# Editing a minibinder against barrier-to-autointegration factor

The target, barrier-to-autointegration factor: MTTSQKHRDFVAEPMGQKPVGSLAGIGEVLGKKLEERGFDKAYVVLGQFLVLKKDEDLFREWLKDTCGANAKQSRDCFGCLREWCDAFL

The starting binder, 64 residues long: QSAEEYAKKRLRRILKALESGEKDSDEEFIEELILYIAALIGAGIPLEPEIRRLIREILKAIEQ

The predicted pose of the binder on its target:
């Protein structure tokens, strides 16, 4: 099994106004850093993911630079958004 | 109903402009368009099949 319960919960439904901390890999610490940079909702991070053309390396590097995500955290967040998009877009 | 119909009309108009070459794919326009799409998702606009298709076609068009 390669996905967390948080991941499965997120991709199970439209994201709506869910907070950024609802994304797999994004806990309270990273979420606060993202909120300080204007990324308080998951859909705002989705916007950035799409601006980066769903490119794994670009998105994970951006997340690391923006909120200090480590390799596992950025991989989890990327996979979460990718799978959400596959299901709903 | 009117929120979904309004979004479809805008998305159709945008797609036509992109496909005709009437609107160039500069970075600023593309970024603003993507943020609009993300905002529709966040606003809870139902992702009915036609809206999903329009979003998919727009994203495909700006990838080129």
């Amino acid at each position: 099994m390669t996905t967390s319960q948080k991941h499965r919960d997120f991709v199970a439904e439209p994201m709506g106004q869910k907070p950024v901390g609802s994304l797999a890999g994004i806990g309270e610490v990273l979420g606060k850093k993202l909120e300080e940079r204007g990324f308080d909702k998951a859909y705002v991070v989705l916007g950035q993911f799409l601006v980066l053309k769903k490119d794994e390396d670009l998105f994970r590097e951006w997340l690391k630079d923006t909120c200090g995500a480590n390799a596992k955290q950025s991989r989890d967040c990327f996979g979460c958004l990718r799978e959400w998009c596959d299901a709903f877009l | 109903q009117s929120a979904e119909e309004y979004a479809k009309k805008r998305l159709r108009r945008i797609l036509k402009a992109l496909e005709s070459g009437e609107k160039d794919s500069d970075e600023e326009f593309i970024e603003e368009l993507i943020l609009y799409i993300a905002a529709l998702i966040g606003a809870g606009i139902p992702l009915e099949p036609e809206i999903r298709r329009l979003i998919r076609e727009i994203l495909k068009a700006i990838e080129q």

The target site is largely hydrophobic, with L46, G47, L50, V51, W84, A87 and F88 on helices and M15, Q17 and L89 in loops. The binder meets it with helices 2 and 3.

All structures and binding outcomes here are computed predictions, not measurements. Each step edits the working design, the best so far.

## Step 1: I41K/L59M

Q: Is I41K/L59M predicted to bind better or worse than the start?

A: Far worse. Binder I41, on helix 2, nestles among target M15, L46, W84 and L89, while helix 3's L59 grazes target L50. The variant cannot be placed reliably. Burying lysine's charge is a plausible cause, though neither edit is isolated.

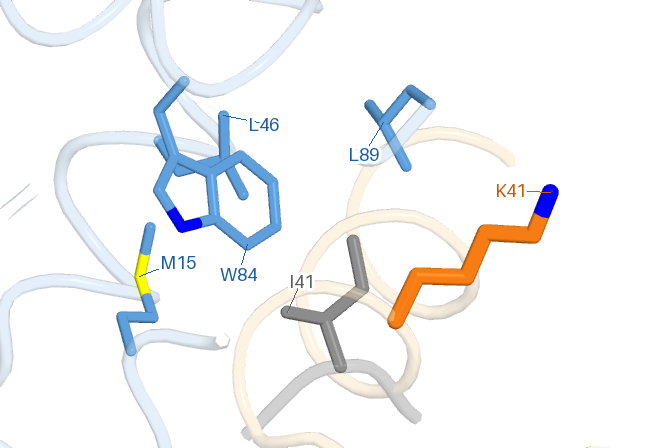
I41K beside target M15, L46, W84 and L89, with the old side chain gray, the new orange and target residues blue. The close-ups each come from a single predicted structure, whose polar contacts are dashed; the text counts only contacts that most of the models share.

## Step 2: A43I/R52F

Q: Suppose we swap in A43I/R52F. Is that a predicted upgrade?

A: No, a large downgrade. Binder A43, on helix 2, brushes target Q17. Helix 3's R52 rests against target F88 and hydrogen-bonds to the A87 and F88 backbone. Phenylalanine cannot supply those bonds, perhaps explaining why no dependable arrangement emerges.

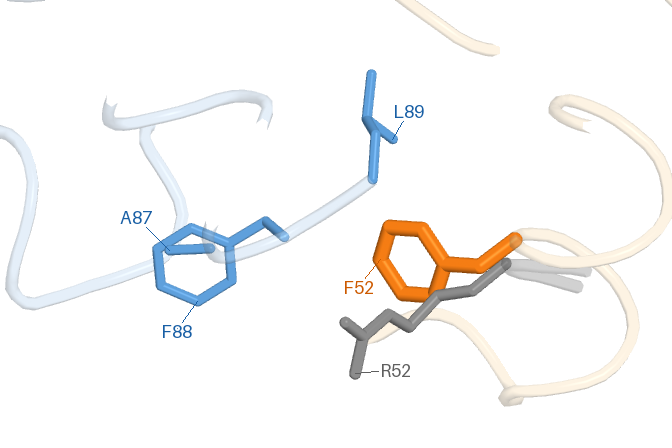
R52F, overlaid on the earlier pose, with target A87, F88 and L89.

## Step 3: I41V/R56L

Q: Does I41V/R56L push modelled affinity up or down?

A: Sharply down, with the binder's placement uncertain. Valine may underfill the hollow that binder I41 occupies, and leucine cannot reproduce the hydrogen bond from R56, on helix 3, to target L89's backbone.

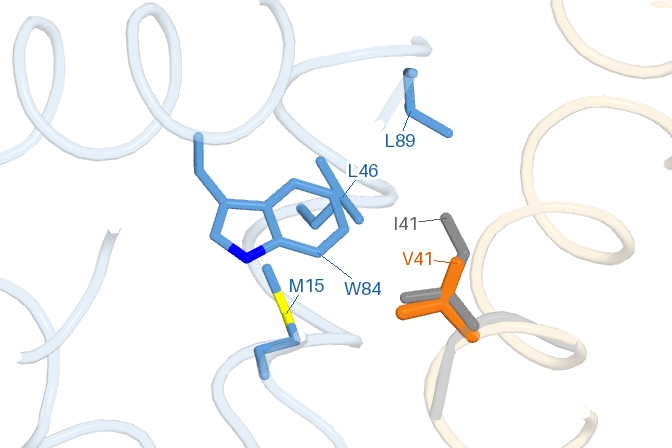
I41V with target M15, L46, W84 and L89.

## Step 4: A43I/R56K

Q: Which way is A43I/R56K expected to shift affinity?

A: Steeply downward, and no convincing complex forms. Isoleucine adds bulk near target Q17. Lysine keeps binder R56's charge but may reach target L89's backbone less well. Either could be responsible.

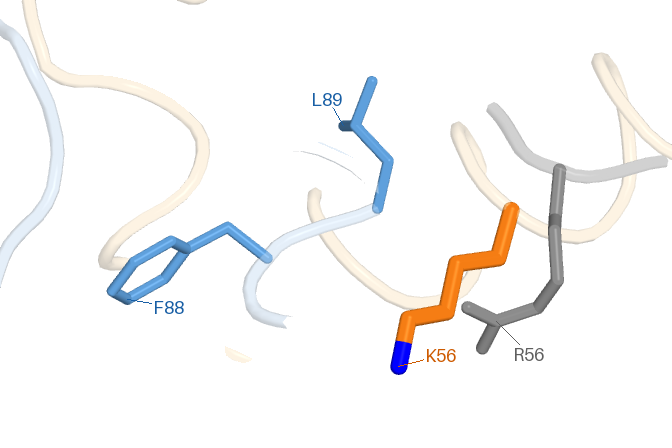
R56K with target F88 and L89.

## Step 5: I30K

Q: Can I30K be regarded as beneficial for predicted binding?

A: Yes, greatly, and it joins the working design. Neither side chain at this helix 2 position touches the target steadily. Elsewhere, binder L35 gains contact with target G47, binder L47 with target W84, and binder I55 with target L89. Lysine may suit an exposed position better and help the helices settle, but direct contacts do not explain the gain.

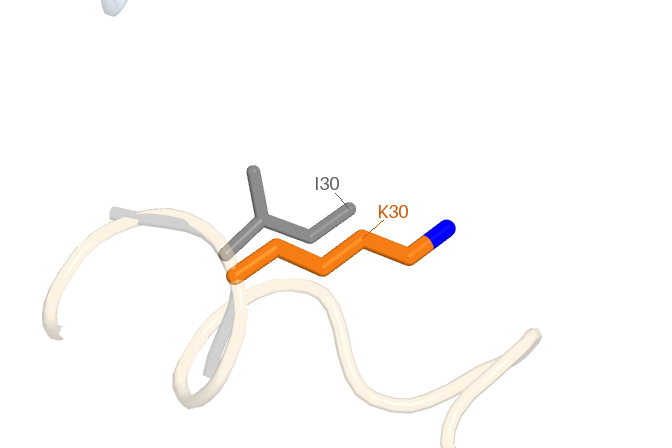
I30K, with no target residue near enough to draw.

## Step 6: G42D/R52F

Q: In what direction, if any, does G42D/R52F move computed binding?

A: Far downward from the I30K working design. Binder G42, on helix 2, hydrogen-bonds through its backbone to target Q17. Aspartate adds bulk and charge there, while phenylalanine forfeits R52's bonds to the target backbone. Both may contribute to the unresolved docking.

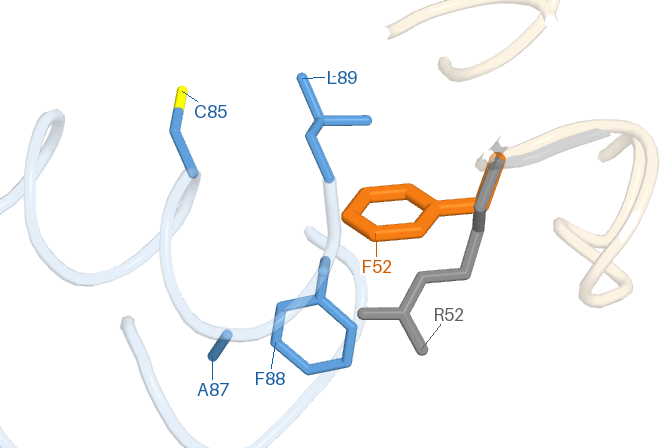
R52F, overlaid on the earlier pose, with target C85, A87, F88 and L89.

## Step 7: G42Q/R52W

Q: Is G42Q/R52W predicted to bind better or worse than the working design?

A: Much worse. The binder shifts: Q42 lies against target G47 instead of bonding to Q17, and W52 meets target L46, W84 and L89 instead of A87 and F88. Binder I34, L35 and I41 lose target L50, G47 and M15, respectively. The new hydrophobic contacts apparently cannot repay those losses.

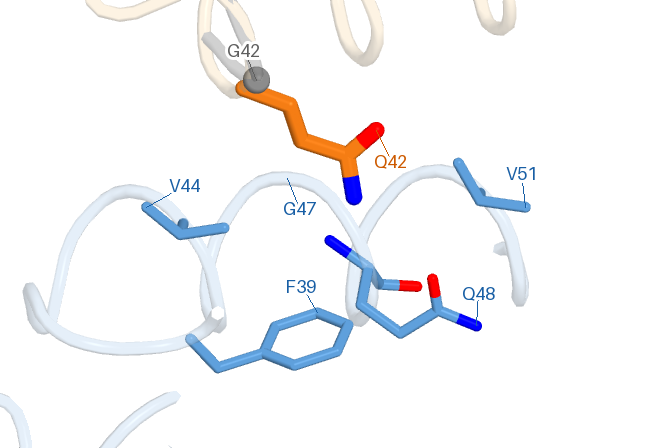
G42Q, with the old binder overlaid on the new pose, near target F39, V44, G47, Q48 and V51.

## Step 8: I34Y

Q: Would swapping in I34Y upgrade modelled binding?

A: No, it is a downgrade. Binder I34, on helix 2, sits against target L50 and V51, and tyrosine keeps both partners. The contacts leave the drop unexplained, though a large ring may fit awkwardly.

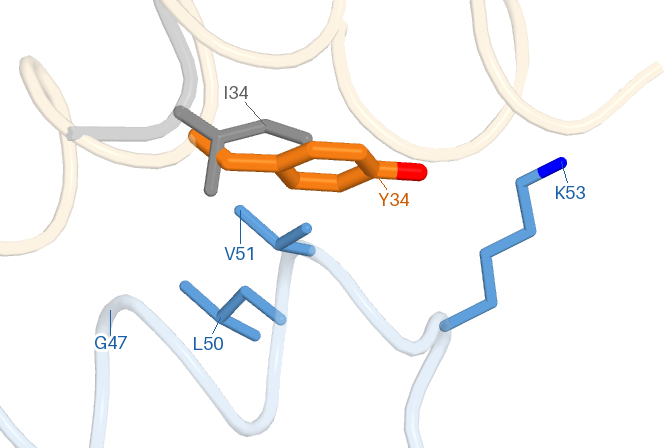
I34Y with target G47, L50, V51 and K53.

## Step 9: A39V

Q: Does A39V push predicted affinity up or down?

A: Down, by a lot. Either residue at this helix 2 position only skims target Y43, yet binder L35 loses target G47. Valine is branched and less comfortable in helices than alanine, so it may disturb how the helix sits.

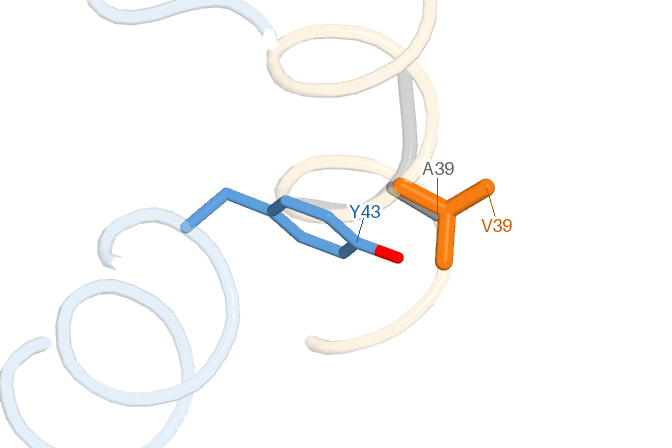
A39V with target Y43.

## Step 10: I41F/E63S

Q: Which way is I41F/E63S expected to shift affinity?

A: Strongly downward. Binder F41 keeps target L46, W84 and L89 but loses M15. On helix 3, serine gives up E63's contact with target K53. A poorly fitting ring, the lost negative charge or both could matter.

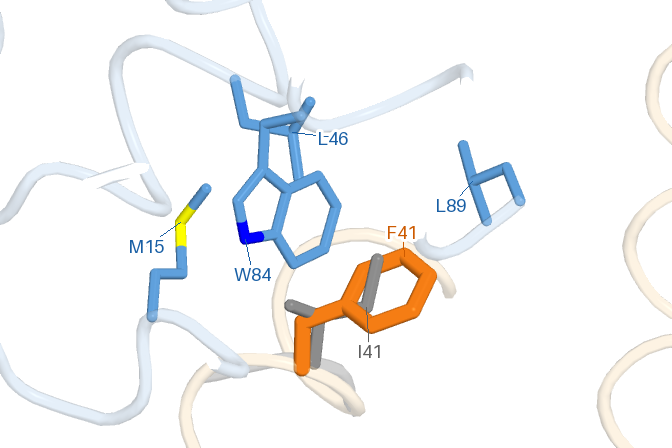
I41F with target M15, L46, W84 and L89.

## Step 11: G42Q/R56L

Q: Is G42Q/R56L beneficial for modelled engagement?

A: No, it is highly detrimental, leaving no trustworthy placement. Glutamine may crowd the spot where binder G42 bonds to target Q17. Leucine might touch target L89, as binder R56 does, but its side chain cannot hydrogen-bond.

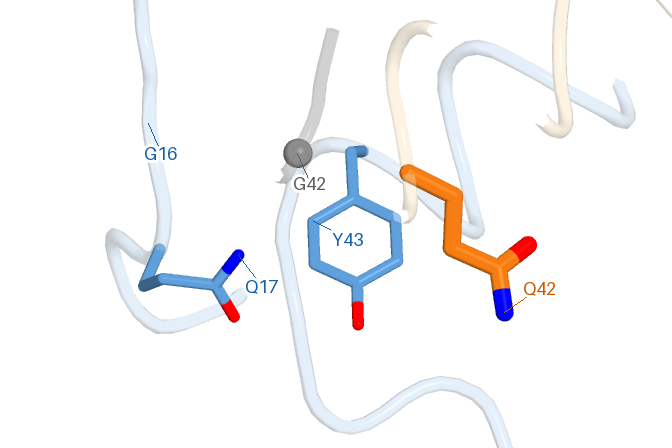
G42Q with target G16, Q17 and Y43.

## Step 12: I34W

Q: In what direction, if any, does I34W move predicted binding?

A: Far downward. Binder I34's fit against target L50 and V51 gives way to an uncertain complex. Tryptophan is larger than tyrosine and fares worse, suggesting limited room.

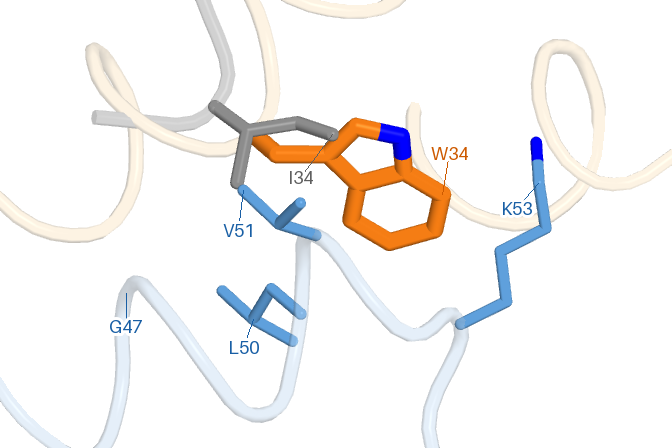
I34W with target G47, L50, V51 and K53.

## Step 13: E31F/I41K

Q: Is E31F/I41K expected to bind better or worse?

A: Far worse, with no clear docking. Binder E31, on helix 2, only glances off target V51, whereas I41 is surrounded by hydrophobic partners. Charge at 41 is again the likelier problem, though the phenylalanine may contribute.

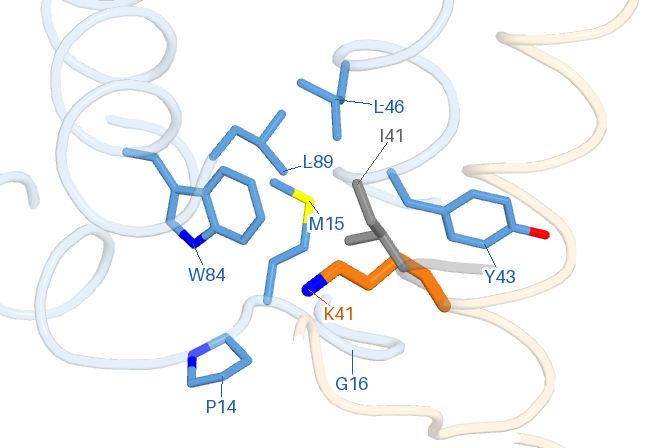
I41K, overlaid on the earlier pose, with target residues including M15, L46, W84 and L89.

## Step 14: I34Y/L35N

Q: Suppose we introduce I34Y/L35N. Is that a predicted upgrade?

A: No, a major downgrade. Binder Y34 still meets target L50 and V51, but neighboring N35 hardly reaches target G47, where leucine lies snugly. Since I34Y alone costs less, the shorter, polar asparagine appears to add harm.

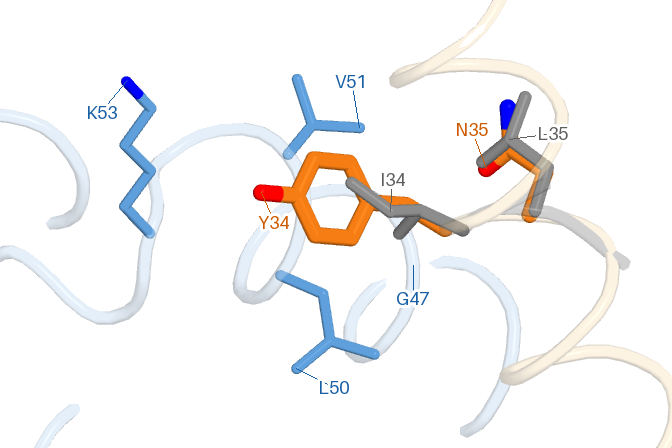
I34Y/L35N with target G47, L50, V51 and K53.

## Step 15: D24S/I34A

Q: Does D24S/I34A push computed affinity up or down?

A: Up, and both edits join I30K in the working design. Binder position 24, in a loop, has no lasting target contact before or after. Binder A34 retains target L50 and V51, while binder E27 gains a salt bridge to target K53, and binder L35 and I37 reach target V51 and L50, respectively. Alanine may let helix 2 sit closer, but the edits' contributions cannot be separated.

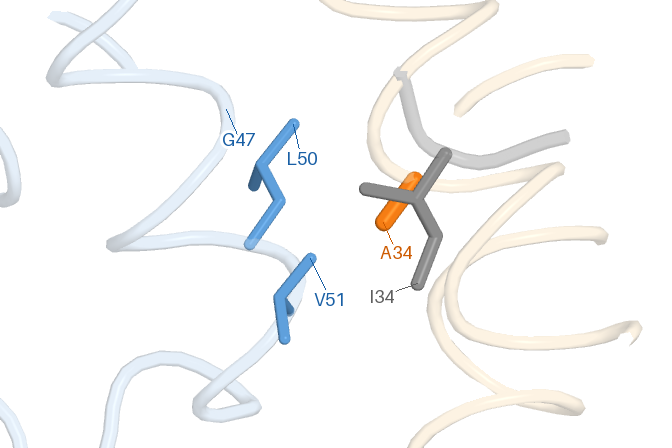
I34A with target G47, L50 and V51.

## Step 16: I41K/R52K

Q: Which way is I41K/R52K predicted to shift affinity?

A: Sharply downward, and the binder's position becomes unreliable. One lysine brings charge to the hollow formed by target M15, L46, W84 and L89. The other lacks arginine's forked tip, which probably helps bridge the target's A87 and F88 backbone.

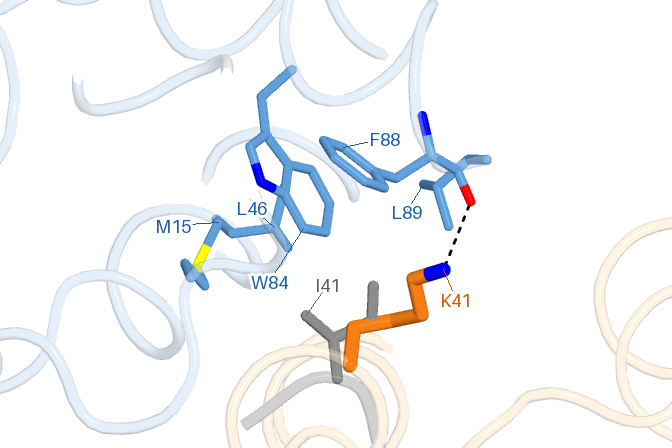
I41K with target M15, L46, W84, F88 and L89.

## Step 17: L47A

Q: Can L47A be counted as beneficial for modelled binding?

A: No, it is detrimental. Binder L47, in a loop, lightly contacts target W84, F88 and L89, while alanine makes no stable contact. Even loose hydrophobic cover seems useful here.

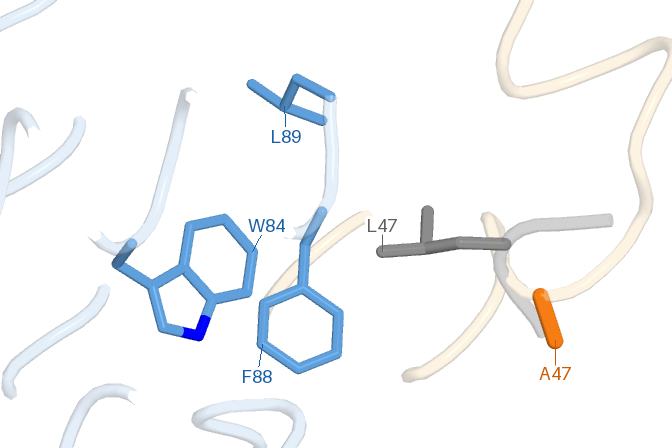
L47A with target W84, F88 and L89.

## Step 18: A34I/I41V

Q: In what direction, if any, does A34I/I41V move expected binding?

A: Far downward. Binder I34 keeps target L50 and V51, but V41 loses target L89. The salt bridge from binder E27 to target K53 disappears, and binder E31 and L35 leave target V51. Bulk at 34 may lift the helix while valine underfills the hollow.

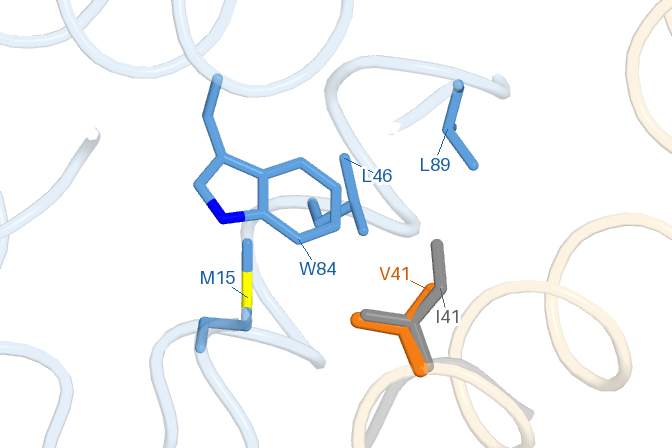
I41V with target M15, L46 and W84.

## What this target wants

The best design carries D24S/I30K/I34A and is predicted to bind far better than the start, with a confidently modelled interface.

Its sequence: QSAEEYAKKRLRRILKALESGEKSSDEEFKEELALYIAALIGAGIPLEPEIRRLIREILKAIEQ

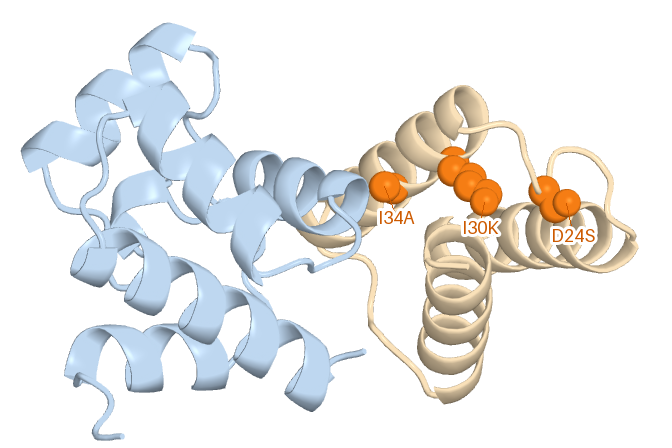
The final complex, with the target pale blue, the binder pale orange and side chains that differ from the start as orange spheres.

On binder helix 2, the predictions favor isoleucine at 41 for the hollow of target M15, L46, W84 and L89, and glycine at 42 beside target Q17, although both are only varied alongside other edits. They favor alanine at binder 34 and 39 and leucine at 35, with I37 and A38 completing a close hydrophobic face. Leucine suits loop position 47, and lysine is preferred to isoleucine at 30, off the interface.

On helix 3, the favored design keeps arginines at 52 and 56 to bond with the target backbone from A87 to L89, supported by hydrophobic I55 and L59. At the rim, binder E27 and E63 pair with target K53 and K54.

The predictions discourage aromatic rings at binder 34, asparagine at 35, valine at 39 and trimming 47. On the less certain evidence of paired edits, they also discourage charge or a change of size at 41, side chains at 42, bulk at 43 and replacing either arginine.